The target was a DUF4252 domain-containing protein from Fluviicola.

Target sequence: MKKLIMMFVLSLASSFAFSQNSASISESQLKTGKSNGVYEFSVPESITAEKVDAVKGYYKDYFTVAFNESTDVLKVTLLKNEDSNLNVVNRLLVALDLRTISVGGENMTFQDMKDRYLK

Starting nanobody binder, numbered sequentially along the chain: QWQLVESGGGLVQAGGSLRLSCTASGFTDKIIDMAWYRQTAGNEREWVAFINPDGFTIYAKSVKGRFTISRDNAKNTVYLQMNSLKPEDTAVYYCATLVFDTDQGDPTEYWGQGTPVTVSS

Modelled complex:
Amino acid sequence: MKKLIMMFVLSLASSFAFSQNSASISESQLKTGKSNGVYEFSVPESITAEKVDAVKGYYKDYFTVAFNESTDVLKVTLLKNEDSNLNVVNRLLVALDLRTISVGGENMTFQDMKDRYLK
Amino acid sequence: QWQLVESGGGLVQAGGSLRLSCTASGFTDKIIDMAWYRQTAGNEREWVAFINPDGFTIYAKSVKGRFTISRDNAKNTVYLQMNSLKPEDTAVYYCATLVFDTDQGDPTEYWGQGTPVTVSS
């Protein structure tokens, strides 16, 4: 059976200088997170405690969220250190309009981060 | 095939109101997150509002109190009610969905074609 895959990628949107709303995390913190389920992201100043409080309760079955607004650190602690709970973290980040992850100054997708650093 | 279709854009005087609609087709067996973005000429797309399947909403600071996002899951439709419109709200408005499914870290992105809104002074 032949499957016709039609993908309309809005390549014009991808060619604009898209705002770099990234969550940043170090390679060493990723390795620690793989071991203990605790991930600390640095987030832009535009992320406020009010914004985090508005979204964090929706994910309470997957992880807890602590936000230090004075340091701009978003601490995510998985309730279970499992891939399915980790994947839900990206849903939180996207809800905060954080579309990419920066590791060592290089922007990548959440799945790219997992593939490179958490295998 | 999955499709998002915006409607309701147009020309309106400052202080006026518009209601945008975004109807999703091809997602009939999924309840999905939806967002509105807008773009002015020469600038990056700007997030405006977000709604999840349970009706939880978030707004950009520039529109909070003036815009309301809502959904009708039976119609697979998300609305953006825009009140107290200002000339700086002039933009092409896009709806978008991110489908988070399965054991993958990245969502699949779907975008509408955009509906232009012009707010005259």

All structures and effects on binding described here were predicted by computation, and none was measured in an experiment.

## Mutant 1: F56L

F56L came out ahead of the starting sequence in the prediction. In the binder's CDR2 loop, phenylalanine had rested against target A54 and V55, whereas leucine lay against target V55 and Y58. The binder shifted, its K64 forming a salt bridge with target E50 while its L98 left target V94. The smaller side chain may have let it settle better against the helix. This mutant became the parent sequence.

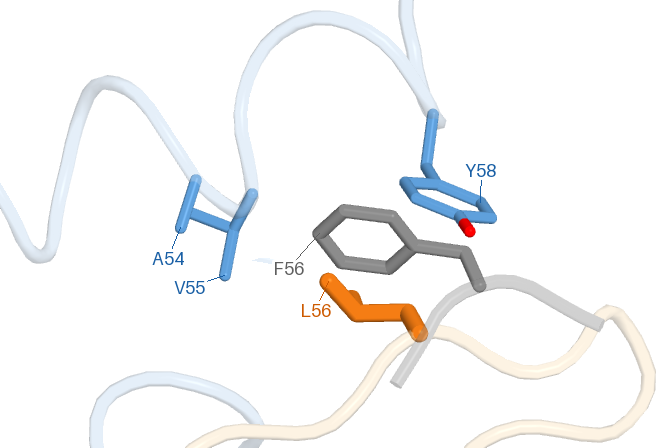
F56L beside target A54, V55 and Y58, with the old side chain in gray, the new one in orange and target residues in blue. These views use one predicted model apiece and draw its polar contacts as dashes; only those that persist from model to model count as bonds in the text.

## Mutant 2: D106E

The prediction put D106E far behind the parent sequence. The CDR3 aspartate had hydrogen-bonded to target T109 and to the backbone of target F110 and Q111, but with glutamate the binder could not be placed reliably. Since the charge was unchanged, the extra methylene probably carried the carboxylate past its partners.

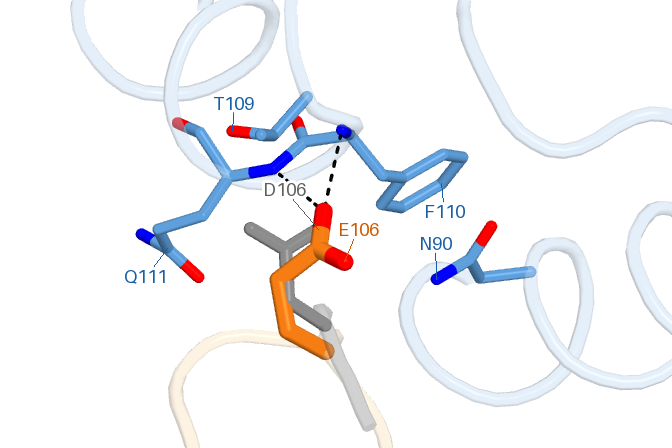
D106E with target N90, T109, F110 and Q111.

## Mutant 3: I58E

I58E fell far behind in the prediction. This CDR2 isoleucine had nestled against target K51, V55 and A95, and the mutant gave no dependable model of the complex. Despite the nearby lysine, burying a charge beside valine and alanine was probably costly.

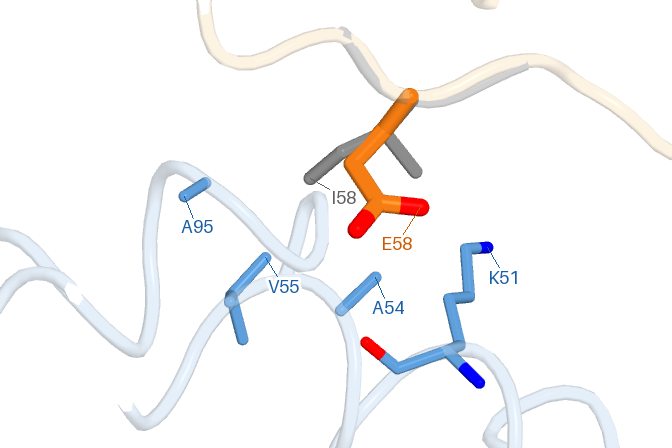
I58E laid onto the parent sequence's pose, with target K51, A54, V55 and A95.

## Mutant 4: F50E

With F50E, the binder came out far behind in the prediction. The ring in CDR2 had covered target A95, and without it the binding position became uncertain. A carboxylate was presumably a poor partner for alanine's methyl group, which cannot replace the water that a charge sheds on burial.

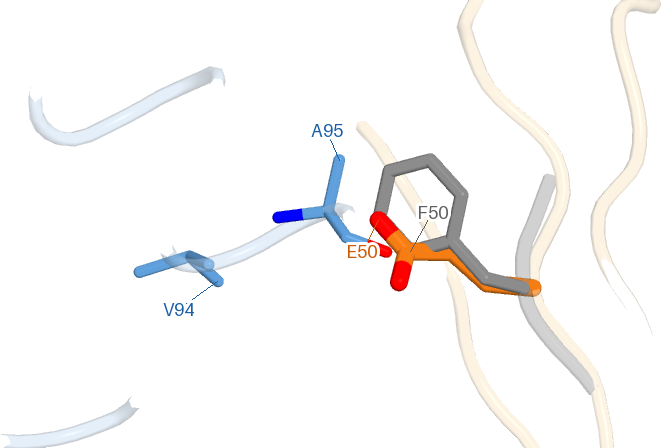
F50E superimposed on the parent sequence's pose, near target V94 and A95.

## Mutant 5: E109W

E109W landed far behind the parent sequence in the prediction. The CDR3 glutamate had formed a salt bridge with target R99, and no trustworthy arrangement emerged for tryptophan. Losing the charge pair and accommodating a bulky ring may both have contributed.

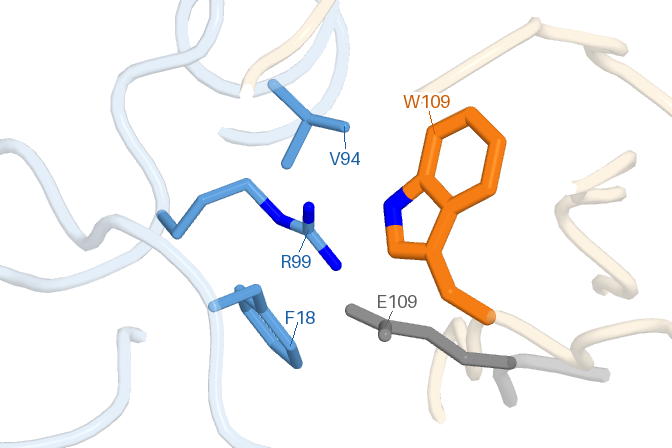
E109W laid onto the parent sequence's pose, with target F18, V94 and R99.

## Mutant 6: M34N

M34N came out ahead in the prediction. Neither residue at this CDR1 position touched the target consistently, and elsewhere binder I58 lost contact with target K51. The contacts did not explain the improvement. The change joined F56L in the parent sequence.

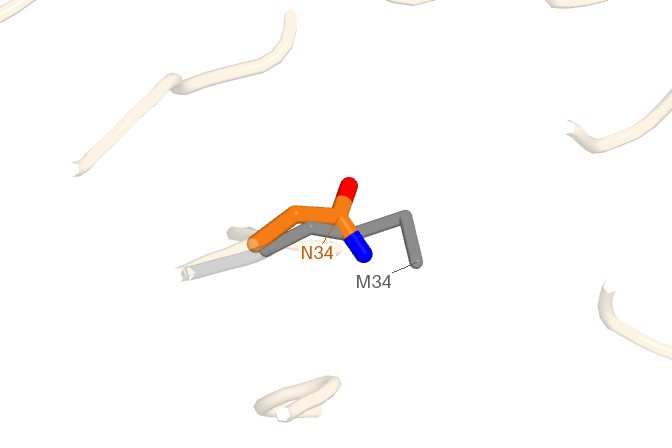
M34N with the old binder laid onto the new pose and no target residue near enough to draw.

## Mutant 7: Q104L

The prediction placed Q104L behind the parent sequence. Glutamine and leucine alike only grazed target N87 and Q111 from CDR3, so the contacts offered no clear cause. Leucine may simply have been less suited to these polar surroundings.

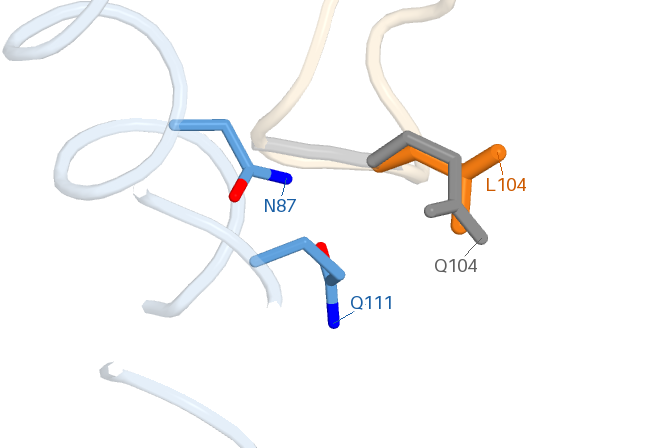
Q104L near target N87 and Q111, with the old binder laid onto the new pose.

## Mutant 8: L98F

L98F moved the binder ahead in the prediction. In the parent sequence, this CDR3 leucine had leaned on target R99, while phenylalanine reached both V94 and R99. The binder shifted, and its framework residue W111 also met target R99. The broader ring probably filled the space between the valine and the arginine more completely. The parent sequence now carried F56L+M34N+L98F.

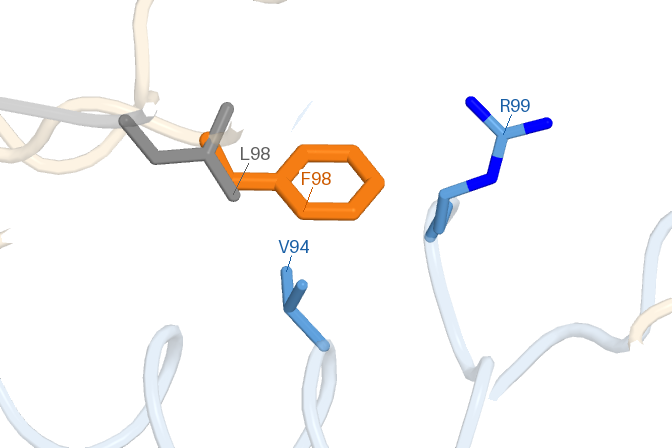
L98F with target V94 and R99.

## Mutant 9: D106N

D106N came out about level in the prediction. Asparagine kept the hydrogen bonds to target T109 and the backbone of target F110 and Q111, though it fitted less closely against T109. Together with D106E, this suggested that length and hydrogen bonding mattered more here than negative charge. The parent sequence retained aspartate.

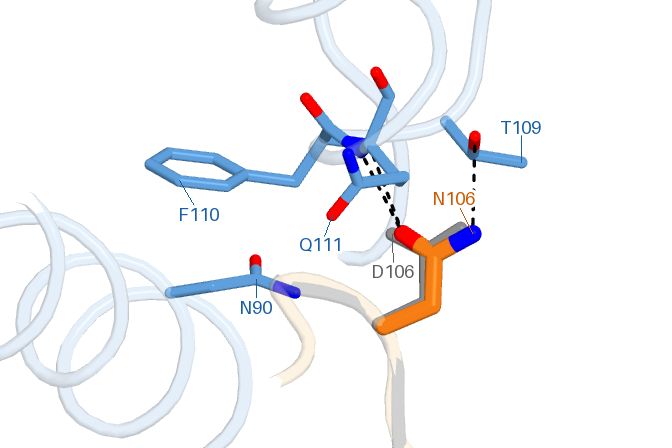
D106N beside target N90, T109, F110 and Q111.

## Mutant 10: D54I

The prediction left D54I roughly even with the parent sequence. Both side chains lay against target Y58 from CDR2, while binder I58 lost contact with target A95 in the mutant. A more hydrophobic neighbor for the tyrosine apparently brought no net benefit, and the change was not kept.

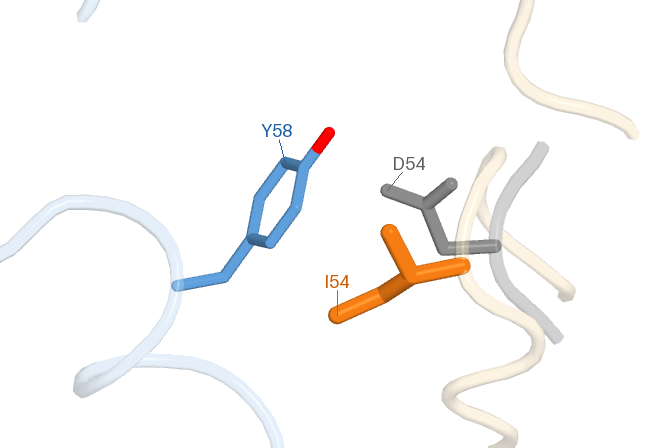
D54I next to target Y58.

## Mutant 11: G105N

G105N fell behind in the prediction. The backbone of this CDR3 glycine had hydrogen-bonded to target N87, N90 and Q111. Asparagine still bonded to all three, and binder N52 gained a hydrogen bond to target Y58, but the backbone of binder T102 lost its bond to target N87. Adding a side chain may have disturbed a loop shape that glycine adopted easily.

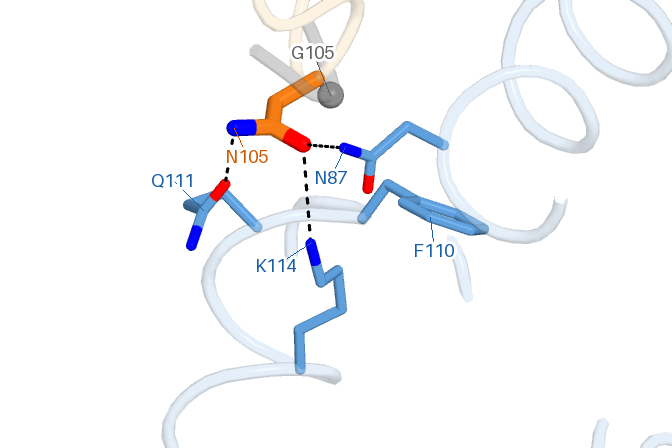
G105N with target N87, F110, Q111 and K114.

## Mutant 12: F100R

F100R came out far behind the parent sequence in the prediction. The CDR3 phenylalanine had lain across target R91 and V94, whereas arginine brought its positive charge close to that of R91. The binder moved, separating its I31 from target R91 and breaking the backbone hydrogen bonds from its T102 and G105 to target N87. Repulsion and the loss of nonpolar contact were the likely causes.

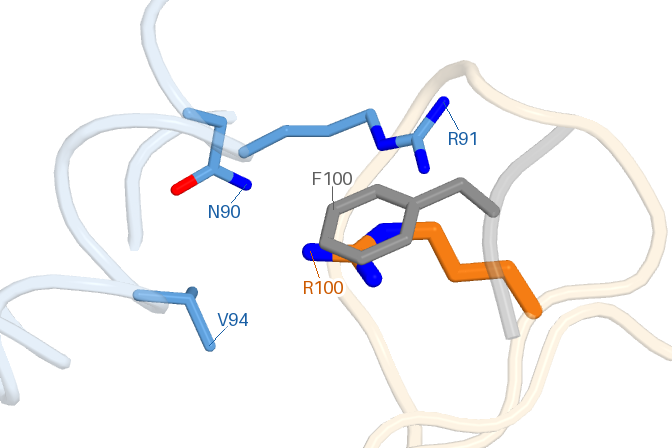
F100R beside target N90, R91 and V94.

## Mutant 13: F98P

With F98P, the design dropped far behind in the prediction. Proline kept the contact with target V94 but no longer reached R99. Although binder P53 met target Y58, binder I31 left target R91, and binder L56 left target V55 and Y58. Proline's short reach and constrained backbone may have unsettled the interface well beyond the changed position.

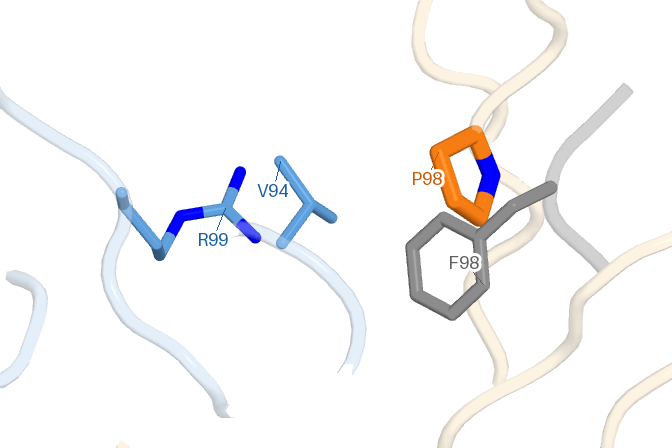
F98P with target V94 and R99.

## Mutant 14: D106V

The prediction ranked D106V far behind the parent sequence. Valine touched target Q111 but made none of aspartate's hydrogen bonds, which probably explained much of the loss. The binder's T102 and G105 also lost backbone bonds to target N87, and its I58 left target A95. A new contact between binder F50 and target V94 evidently did not compensate.

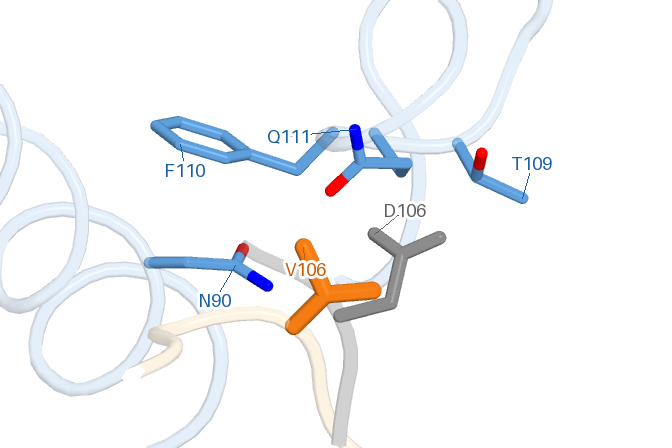
D106V near target N90, T109, F110 and Q111.

## Mutant 15: I58W

I58W came out behind in the prediction. Tryptophan preserved isoleucine's contacts with target V55 and A95 and added a hydrogen bond to the A95 backbone, yet binder L56 lost touch with target V55. The large ring may have crowded its neighbor. Taken with I58E, the result pointed to a site suited to a nonpolar side chain of moderate size.

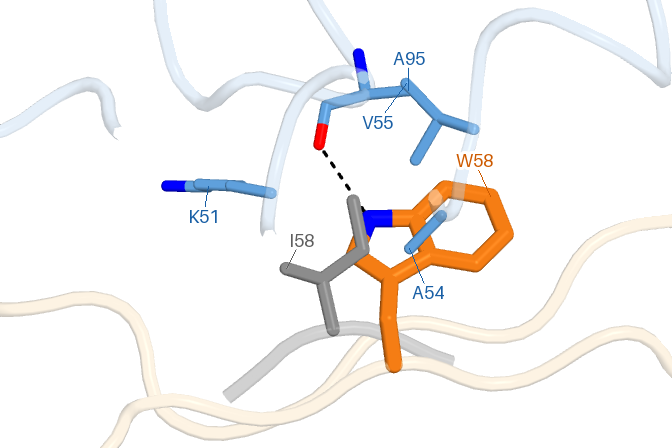
I58W with target K51, A54, V55 and A95.

## Mutant 16: D106L

D106L left the binder far behind in the prediction. Leucine rested against target Q111 without aspartate's hydrogen bonds. Binder F50 gained contact with target V94, but binder G105 lost its backbone bonds to target N87 and Q111. Because leucine branches much as aspartate and asparagine do, shape alone seemed insufficient without a polar tip.

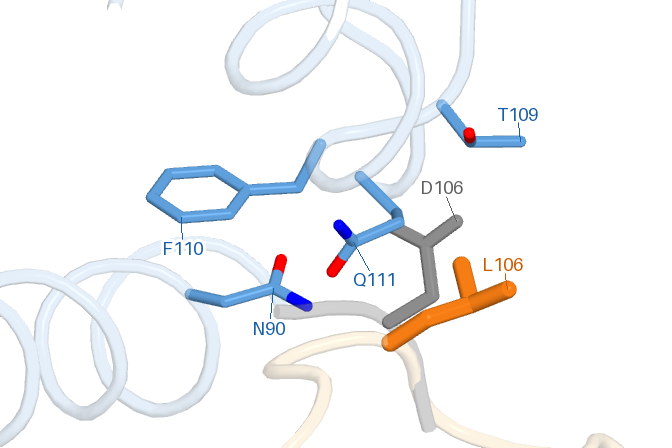
D106L beside target N90, T109, F110 and Q111.

## Mutant 17: E109R

The prediction put E109R behind the parent sequence. The salt bridge with target R99 gave way to neighboring positive charges. Binder F98 and W111 both lost contact with R99, and binder Y37 no longer pressed against target D97. Repulsion probably loosened the cluster around the target's arginine, and the change was not kept.

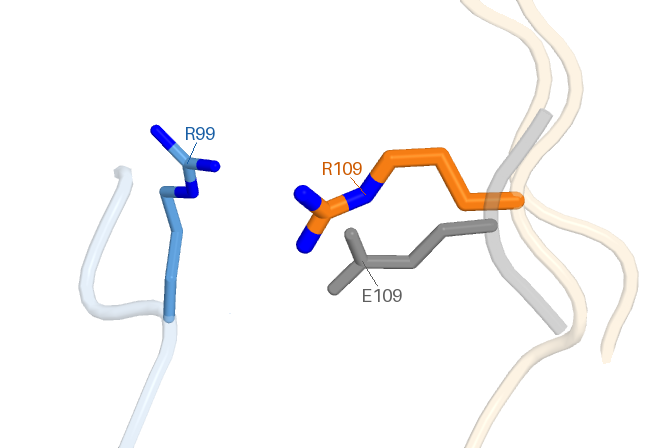
E109R next to target R99.

## The resulting design

The best design carried M34N+F56L+L98F and came out far ahead of the starting sequence in the prediction, with a confidently modelled interface.

Final sequence: QWQLVESGGGLVQAGGSLRLSCTASGFTDKIIDNAWYRQTAGNEREWVAFINPDGLTIYAKSVKGRFTISRDNAKNTVYLQMNSLKPEDTAVYYCATFVFDTDQGDPTEYWGQGTPVTVSS

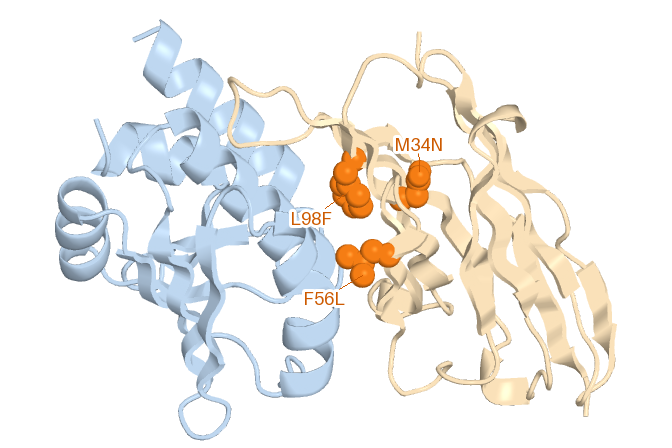
The whole final complex, with the target in pale blue, the binder in pale orange and the side chains changed by M34N+F56L+L98F as orange spheres.

## What the predictions favored

Much of the modelled interface rested on CDR3. At binder position 106, the predictions favored a short polar side chain, aspartate or asparagine, that could hydrogen-bond to target T109 and the backbone of F110 and Q111. Beside it, they preferred glycine at 105, with its backbone bonded to target N87, N90 and Q111, and glutamine over leucine at 104. Phenylalanines at binder positions 98 and 100 covered target V94 and the flanking R99 and R91, while binder E109 supplied the opposite charge to R99.

In CDR2, the predictions favored nonpolar side chains against target V55, Y58 and A95: phenylalanine at 50, leucine at 56 and isoleucine at 58. Binder position 54 accepted either aspartate or isoleucine, and asparagine was preferred at 34 in CDR1 for no evident reason.

The predictions disfavored glutamate at binder positions 50 and 58, arginine facing a target arginine at 100 or 109, tryptophan at 58 or 109, proline at 98, and a longer or nonpolar side chain at 106.